Editing an antibody Fv against a NifX family protein

The target is a predicted Fe-Mo cluster-binding protein of the NifX family, from Negativicutes.

Target sequence: MSYKVAISSTDGKVVNQHFGHTEKFLIVQVDEKKEYRFLEDRSIESPCNAGGHDEWALEKAVLAVSDCRYVLCAQIGGGAGRVLEIHGIQAITIRDFIENAMKKIIAYDAKQNKLKVKAEPVL

Starting heavy and light chains, each numbered sequentially: VH: EVQLVESGGGLVQPGGSLRLSCAASGYTFSDYPMHWVRQAPGKGLEWIGGIGPKRGSTIFSPKFKGRFTISADTSKNTAYLQMNSLRAEDTAVYYCARSFSLMALDYWGQGTLVTVSS VL: DIQMTQSPSSLSASVGDRVTITCRASSSSPYNVVHWYQQKPGKAPKLLIYSTSRLYSGVPSRFSGSRSGTDFTLTISSLQPEDFATYYCQQFDASTMTATFGQGTKVEIK

The predicted pose of the binder on its target:
């Protein structure tokens, strides 16, 4: 199955940005063959906007990645991480080149699918 | 136990004003936005607006902006809906509802009836 | 200002039936979410499904939600007697910071 990954990056090369400072997510799609491609950029007002003037900024950020299985960022606060989790979005803290990070996430996701199949509910 | 209790409904004449209260208990009030939703008799749900509890920032349906205002008093764990220039079509049951995330409204009060009639 | 068109407006079904209710957004947005609520007469709505497909705590697993493009779907896999109610979708649009409910679907016993 295909799935999406949102990436907090300033330069499109490295996962290097705090989730709360992200003004643009790079959206990557992973296909059934475990290959990935960039889809789009999604612009938002930063959740941790200077001075904290937009009380609703976190909701805007979470919505912008709401179709993603993973969010890759260098750092994330506990509150934002919890909000992502309740919406079924896993935040992964990683500081690496995007290419390397994507290899790691694809491998990680493949392991999670094996665990889900083995834990299939008894009817 | 999370509880939301609306109060302040009643009969009011067209052009009048009314303030509704939503008293919250059983959770940390400042952690969750509060929203107002109404339902005219026999009709569907209509979102009015909401308030962020920490800064008091409001969001509104364009239909109600200007006539209705939303406020909160954190020391009383209470949100308010001030309704002005009321019309017959504002007759409805008014609910407050807590949002736990992305305006998913997980706890609702039982509602308070507002009737706008001459 | 996004409009949500909910269909059907009512349906009749028997216990055990598979029931499908659809909300269509008036414009496409790749990251809109929809929440689903159940309401019984004289009662406040109850949250069933949030963020398009996530089951709220305590809600039976026969309820599920999905999306295809601008179409959002609530499915009841095997209708139970307690499921006769009115169902509402609710969209949240972060670009305008607004929410909109669908018009409702009344599920009645056949």

All structures and binding changes here are computed predictions, not laboratory measurements.

Candidate 1: What does heavy A104M, in CDR-H3, do to the starting design?

Result: Predicted binding is about the same. Alanine has no consistent target contact, and the longer methionine only grazes target H87. Small contact gains and losses elsewhere appear to cancel, so the starting design remains the running best.

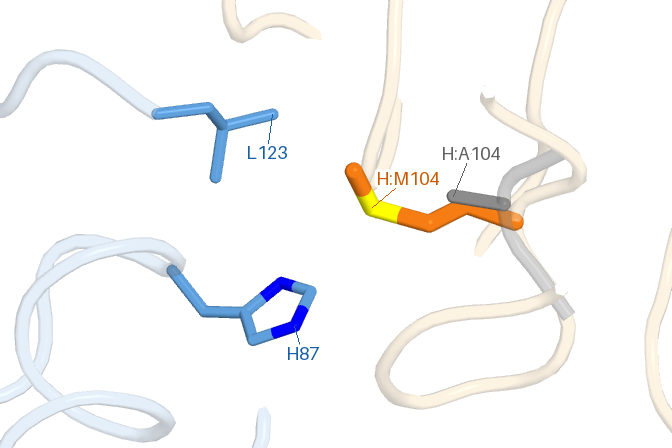
Heavy A104M is shown with target H87 and L123, with the old side chain gray, the new one orange and target residues blue. Each close-up shows one of several predicted models, with close polar atoms joined by dashes; the discussion ignores those that don't recur across predictions.

Candidate 2: How does heavy S101P, also in CDR-H3, fare?

Result: Predicted binding is essentially unchanged, and the edit is not kept. Serine rests against target H87 and hydrogen bonds to it. Proline bonds to H87 through its backbone and sets its ring against target V83, which may be an even trade.

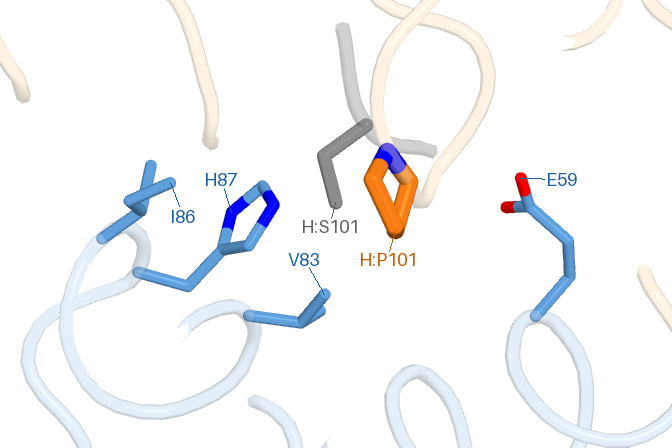
Heavy S101P is shown with target E59, V83, I86 and H87.

Candidate 3: What happens with heavy S101L at the same position?

Result: The edit is predicted to impair binding, so serine stays. Leucine is bulkier and has no hydroxyl to offer target H87. It may fit poorly where compact serine and proline are accepted, but the modelled pose is too uncertain to show its contacts.

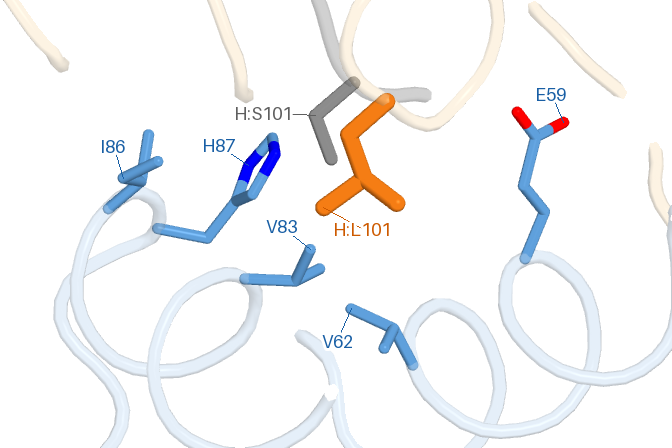
Heavy S101L is shown with target E59, V62, V83, I86 and H87.

Candidate 4: What follows from heavy R55K in CDR-H2?

Result: Predicted binding is stronger, and this becomes the running best. Arginine lies against target E55 and makes a backbone hydrogen bond to it. Lysine keeps both interactions and also meets target H53, hydrogen bonding to its side chain and backbone. Since the charge is unchanged, the gain probably reflects how the slimmer lysine fits this target loop.

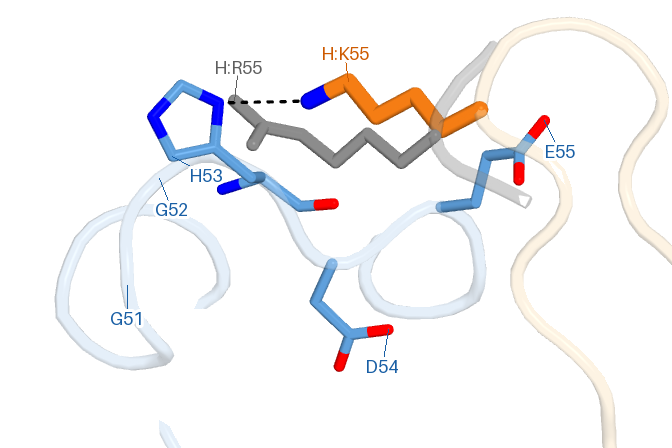
Heavy R55K is shown with target G51, G52, H53, D54 and E55.

Candidate 5: How does the complex respond to heavy L102V in CDR-H3?

Result: There is no appreciable change in predicted binding, and leucine is retained. Leucine contacts the target's helical residues E59, V62, L63 and H87. Valine still touches V62, L63 and H87, and meets E59 through a backbone hydrogen bond instead. A smaller branched, nonpolar side chain seems sufficient for this patch.

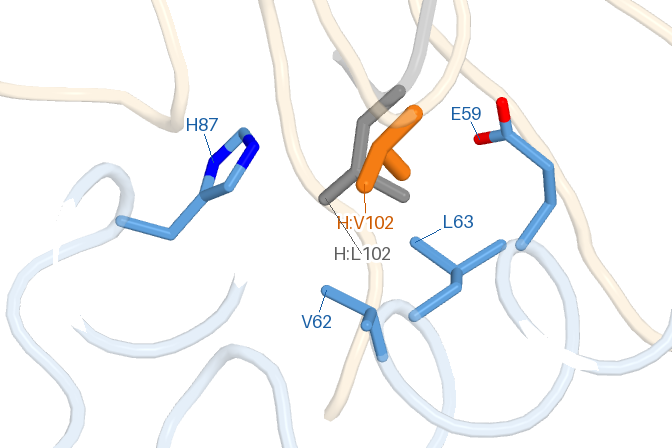
Heavy L102V is shown with target E59, V62, L63 and H87.

Candidate 6: What do heavy G50W and heavy K55S do together in CDR-H2?

Result: The pair is predicted to destabilize the complex greatly and is discarded. In the running best, heavy G50 just brushes target W56, while heavy K55 engages target H53 and E55. Neither replacement can be placed reliably. Tryptophan may crowd the site and serine may be too short to reach H53, but their effects cannot be separated.

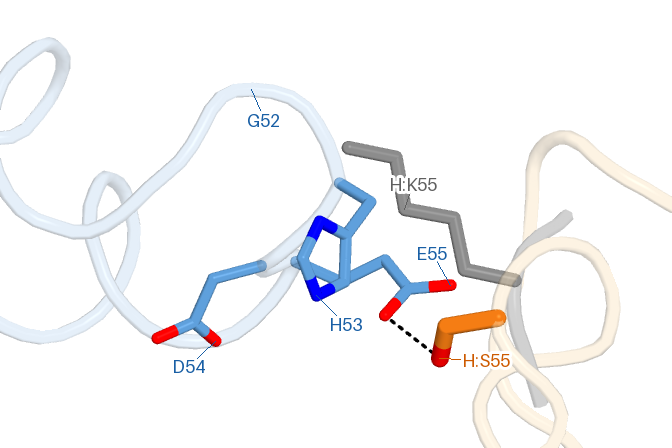
Heavy K55S is shown with target G52, H53, D54 and E55.

Candidate 7: What about heavy S101D in CDR-H3 with light P30T in CDR-L1?

Result: Predicted binding is weaker, so neither edit is kept. Aspartate still hydrogen bonds to target H87 but no longer rests against it, and threonine loses proline's contacts with target E40 and R42. The pose shifts: heavy M103 reaches target W56 and E59, while heavy L102 leaves E59 and light Y50 loses its contact and hydrogen bond with target I86. A charge may be unwelcome beside this largely nonpolar patch, though either edit could be responsible.

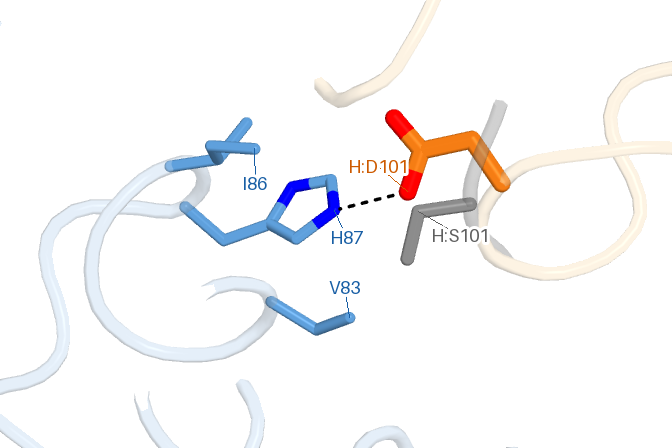
Heavy S101D is shown with target V83, I86 and H87.

Candidate 8: How do light P30S in CDR-L1 and light A94L in CDR-L3 fare?

Result: They are predicted to improve binding, and both enter the running best. Serine gives up proline's contacts with target E40 and R42. Leucine keeps alanine's contacts with target K60 and L63 and extends to A64. Fuller nonpolar coverage of that helix is a plausible explanation, although neither edit is tested alone.

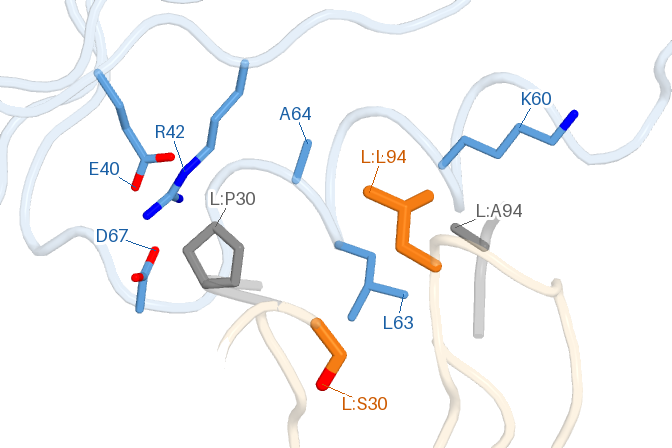
Light A94L and light P30S are shown with target E40, R42, K60, L63, A64 and D67.

Candidate 9: What is the effect of light F92Q in CDR-L3?

Result: The edit is predicted to stabilize the complex and is carried forward. Phenylalanine leans on target L63. Glutamine preserves that contact and adds a hydrogen bond to target E59. Its amide can donate to a carboxylate, as a phenyl ring cannot, which probably suits this border between nonpolar and acidic surface.

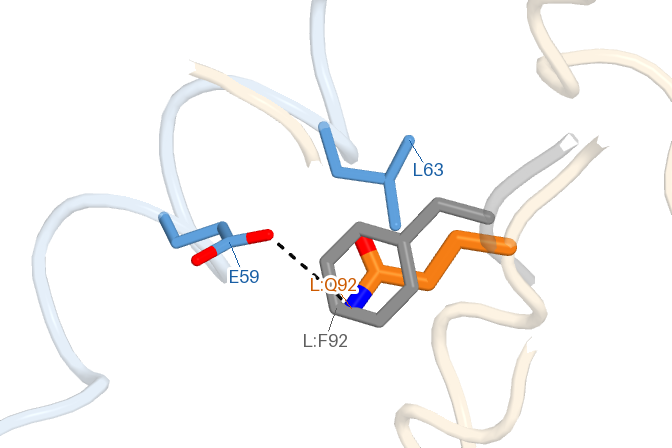
Light F92Q is shown with target E59 and L63.

Candidate 10: What comes of heavy I51L in CDR-H2 with light Y31L in CDR-L1?

Result: Predicted binding holds about level, and the running best stands. Either residue at heavy 51 only skims target W56. Light Y31 touches target R42, whereas leucine there finds no lasting partner, suggesting that this tyrosine contact contributes little.

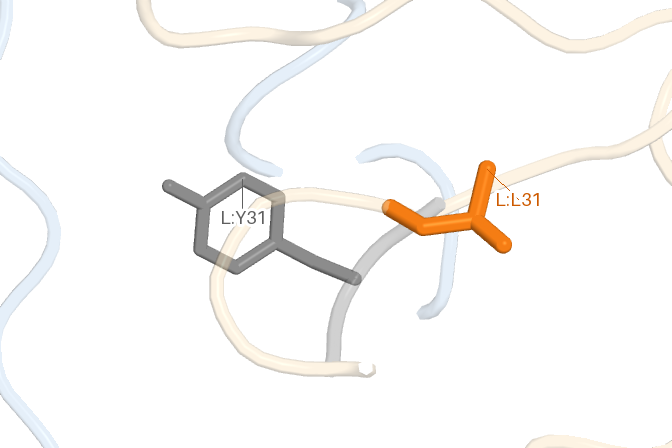
Light Y31L is shown with the old binder laid onto the new pose and no target residue near enough to draw.

Candidate 11: What does light V33L do in CDR-L1?

Result: It makes little difference to predicted binding and is set aside. Valine touches target S66, and leucine reaches both S66 and L63. The contacts do not explain why the extra reach brings no benefit.

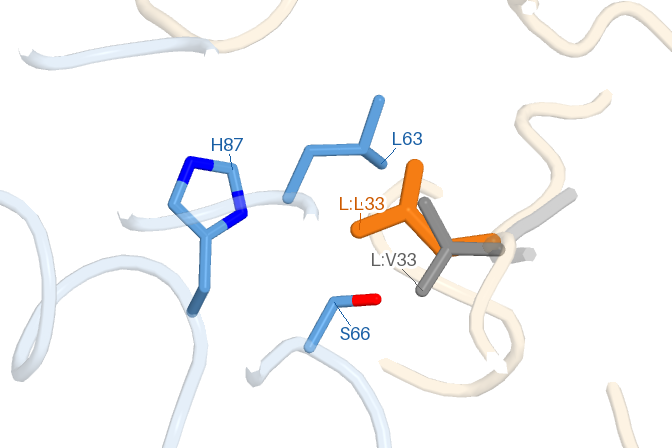
Light V33L is shown with target L63, S66 and H87.

Candidate 12: How do heavy P53V in CDR-H2 and heavy L102Y in CDR-H3 affect the design?

Result: Predicted binding is far weaker, and both are dropped. Heavy 53 has only glancing contact with target E55 before and after. Tyrosine at heavy 102 keeps target V62, L63 and H87, loses E59, and adds S66 and a hydrogen bond to the V62 backbone. Light Y31 also gains target A64. These contacts do not account for so large a loss. The aromatic ring may be too bulky, or removing proline may loosen CDR-H2.

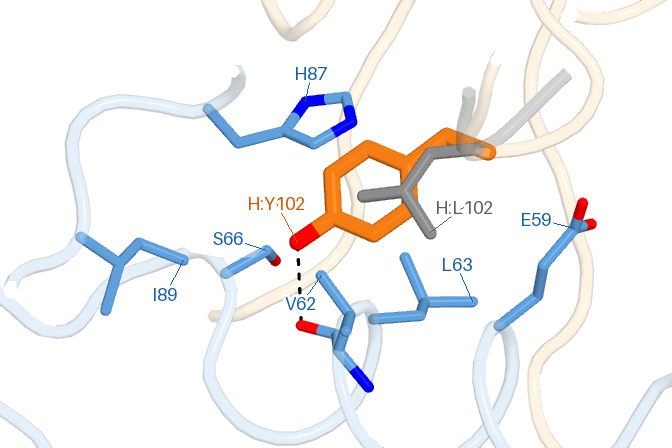
Heavy L102Y is shown with target E59, V62, L63, S66, H87 and I89.

Candidate 13: What happens with heavy S30T in CDR-H1 and light N32L in CDR-L1?

Result: Stronger binding is predicted, making this the running best. Heavy 30 has no consistent target contact in either form. Light N32 only brushes target S66, but leucine settles against target R42, A64 and D67, and heavy L102 gains a backbone hydrogen bond to target E59. Leucine may help by covering the alanine and the carbon portions of its charged neighbours, although the pairing leaves the credit uncertain.

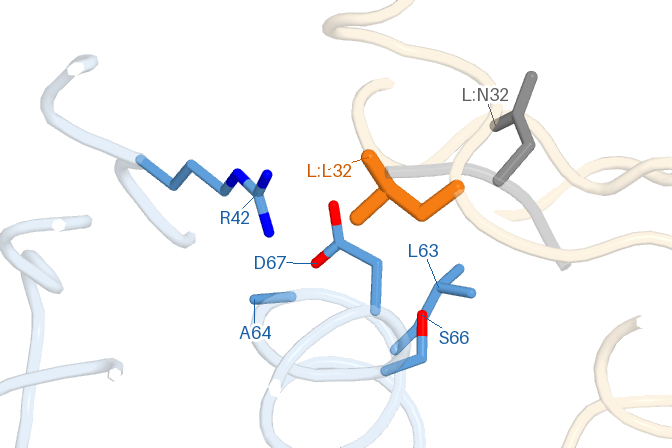
Light N32L is shown with target R42, L63, A64, S66 and D67.

Candidate 14: What follows from heavy K55V in CDR-H2 with light S29K in CDR-L1?

Result: The combination is predicted to impair binding and is not adopted. Valine keeps the interactions with target E55 but loses H53, while light 29 loses its faint touch on target E40. Heavy S57 also gives up a hydrogen bond to target E55, and light V33 and Q92 part from target S66 and L63, respectively. New hydrogen bonds from light S30 to target K4, R42 and D67 apparently do not compensate. This fits a need for lysine's reach at heavy 55 without isolating it.

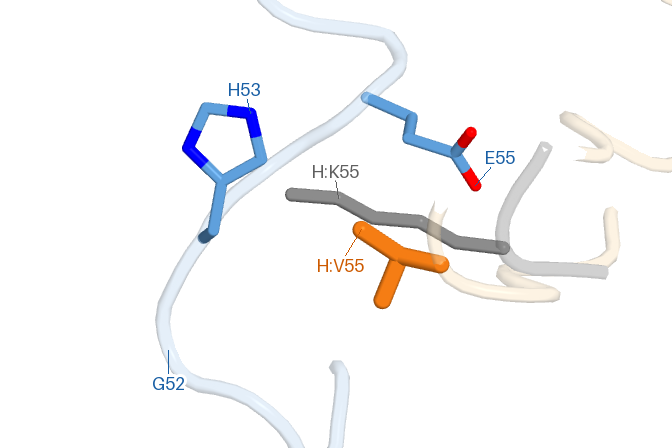
Heavy K55V is shown with target G52, H53 and E55.

Candidate 15: What do heavy S57G and heavy I59F, both in CDR-H2, do?

Result: They are predicted to destabilize the complex severely, and the running best is unchanged. Serine hydrogen bonds to target E55 through its side chain and to E55 and W56 through its backbone. Glycine keeps none of this, and neighbouring heavy G56 loses its own bond to E55. Phenylalanine touches target W56, as isoleucine does, while the light chain both gains and loses contacts. The broken hydrogen bond network is a likely cause, but either glycine's flexibility or phenylalanine's bulk could disturb it.

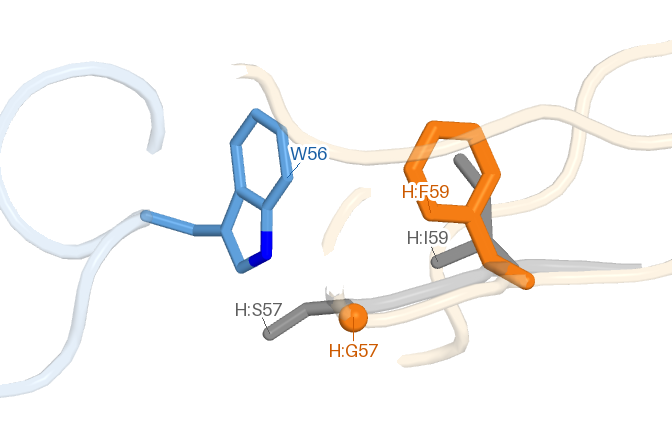
Heavy S57G and heavy I59F are shown with target W56, with the old binder laid onto the new pose.

The overall best is candidate 13, whose predicted binding is far stronger than that of the starting design. It carries heavy S30T and R55K together with light P30S, N32L, F92Q and A94L, and its interface is modelled with confidence.

Final sequences: VH: EVQLVESGGGLVQPGGSLRLSCAASGYTFTDYPMHWVRQAPGKGLEWIGGIGPKKGSTIFSPKFKGRFTISADTSKNTAYLQMNSLRAEDTAVYYCARSFSLMALDYWGQGTLVTVSS VL: DIQMTQSPSSLSASVGDRVTITCRASSSSSYLVVHWYQQKPGKAPKLLIYSTSRLYSGVPSRFSGSRSGTDFTLTISSLQPEDFATYYCQQQDLSTMTATFGQGTKVEIK

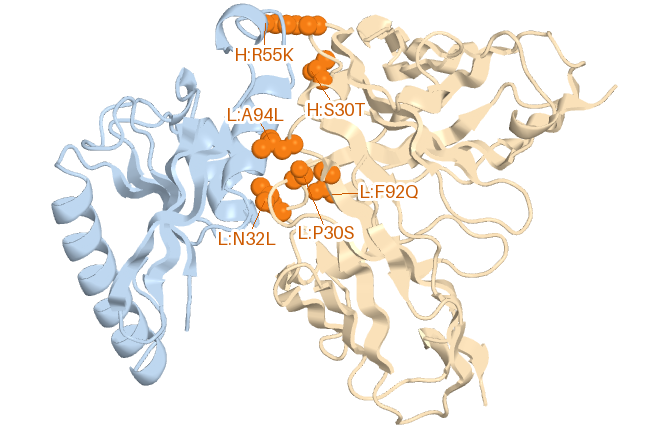
The whole final complex is shown with the target pale blue, the binder pale orange and side chains that differ from the start as orange spheres.

Against this target, the predictions favor a polar grip on the loop bearing H53 and E55. Heavy residues 54 to 57 bond to target E55 through their backbones, with serine at heavy 57 adding its hydroxyl and lysine at heavy 55 reaching target H53. Heavy P33 and I59 supply nonpolar surface for target W56.

Along the target's helices, they favor moderately sized nonpolar side chains: leucine or valine at heavy 102 against target V62, L63 and H87, and probably leucines at light 32 and 94 around target A64. Heavy 101 suits a compact serine or proline. Glutamine is preferred to phenylalanine at light 92, although its hydrogen bond to target E59 is absent from the final model. Heavy F100 and light Y50, S51 and R54 hold the target's I86 and H87 patch, and light R67 forms a salt bridge with target D67, but these positions are untested.

The predictions argue against leucine at heavy 101. Less certainly, because the edits come in pairs, they also discourage aspartate there, short side chains at heavy 55, glycine at heavy 57, loss of proline at heavy 53, and large aromatics at heavy 50, 59 or 102.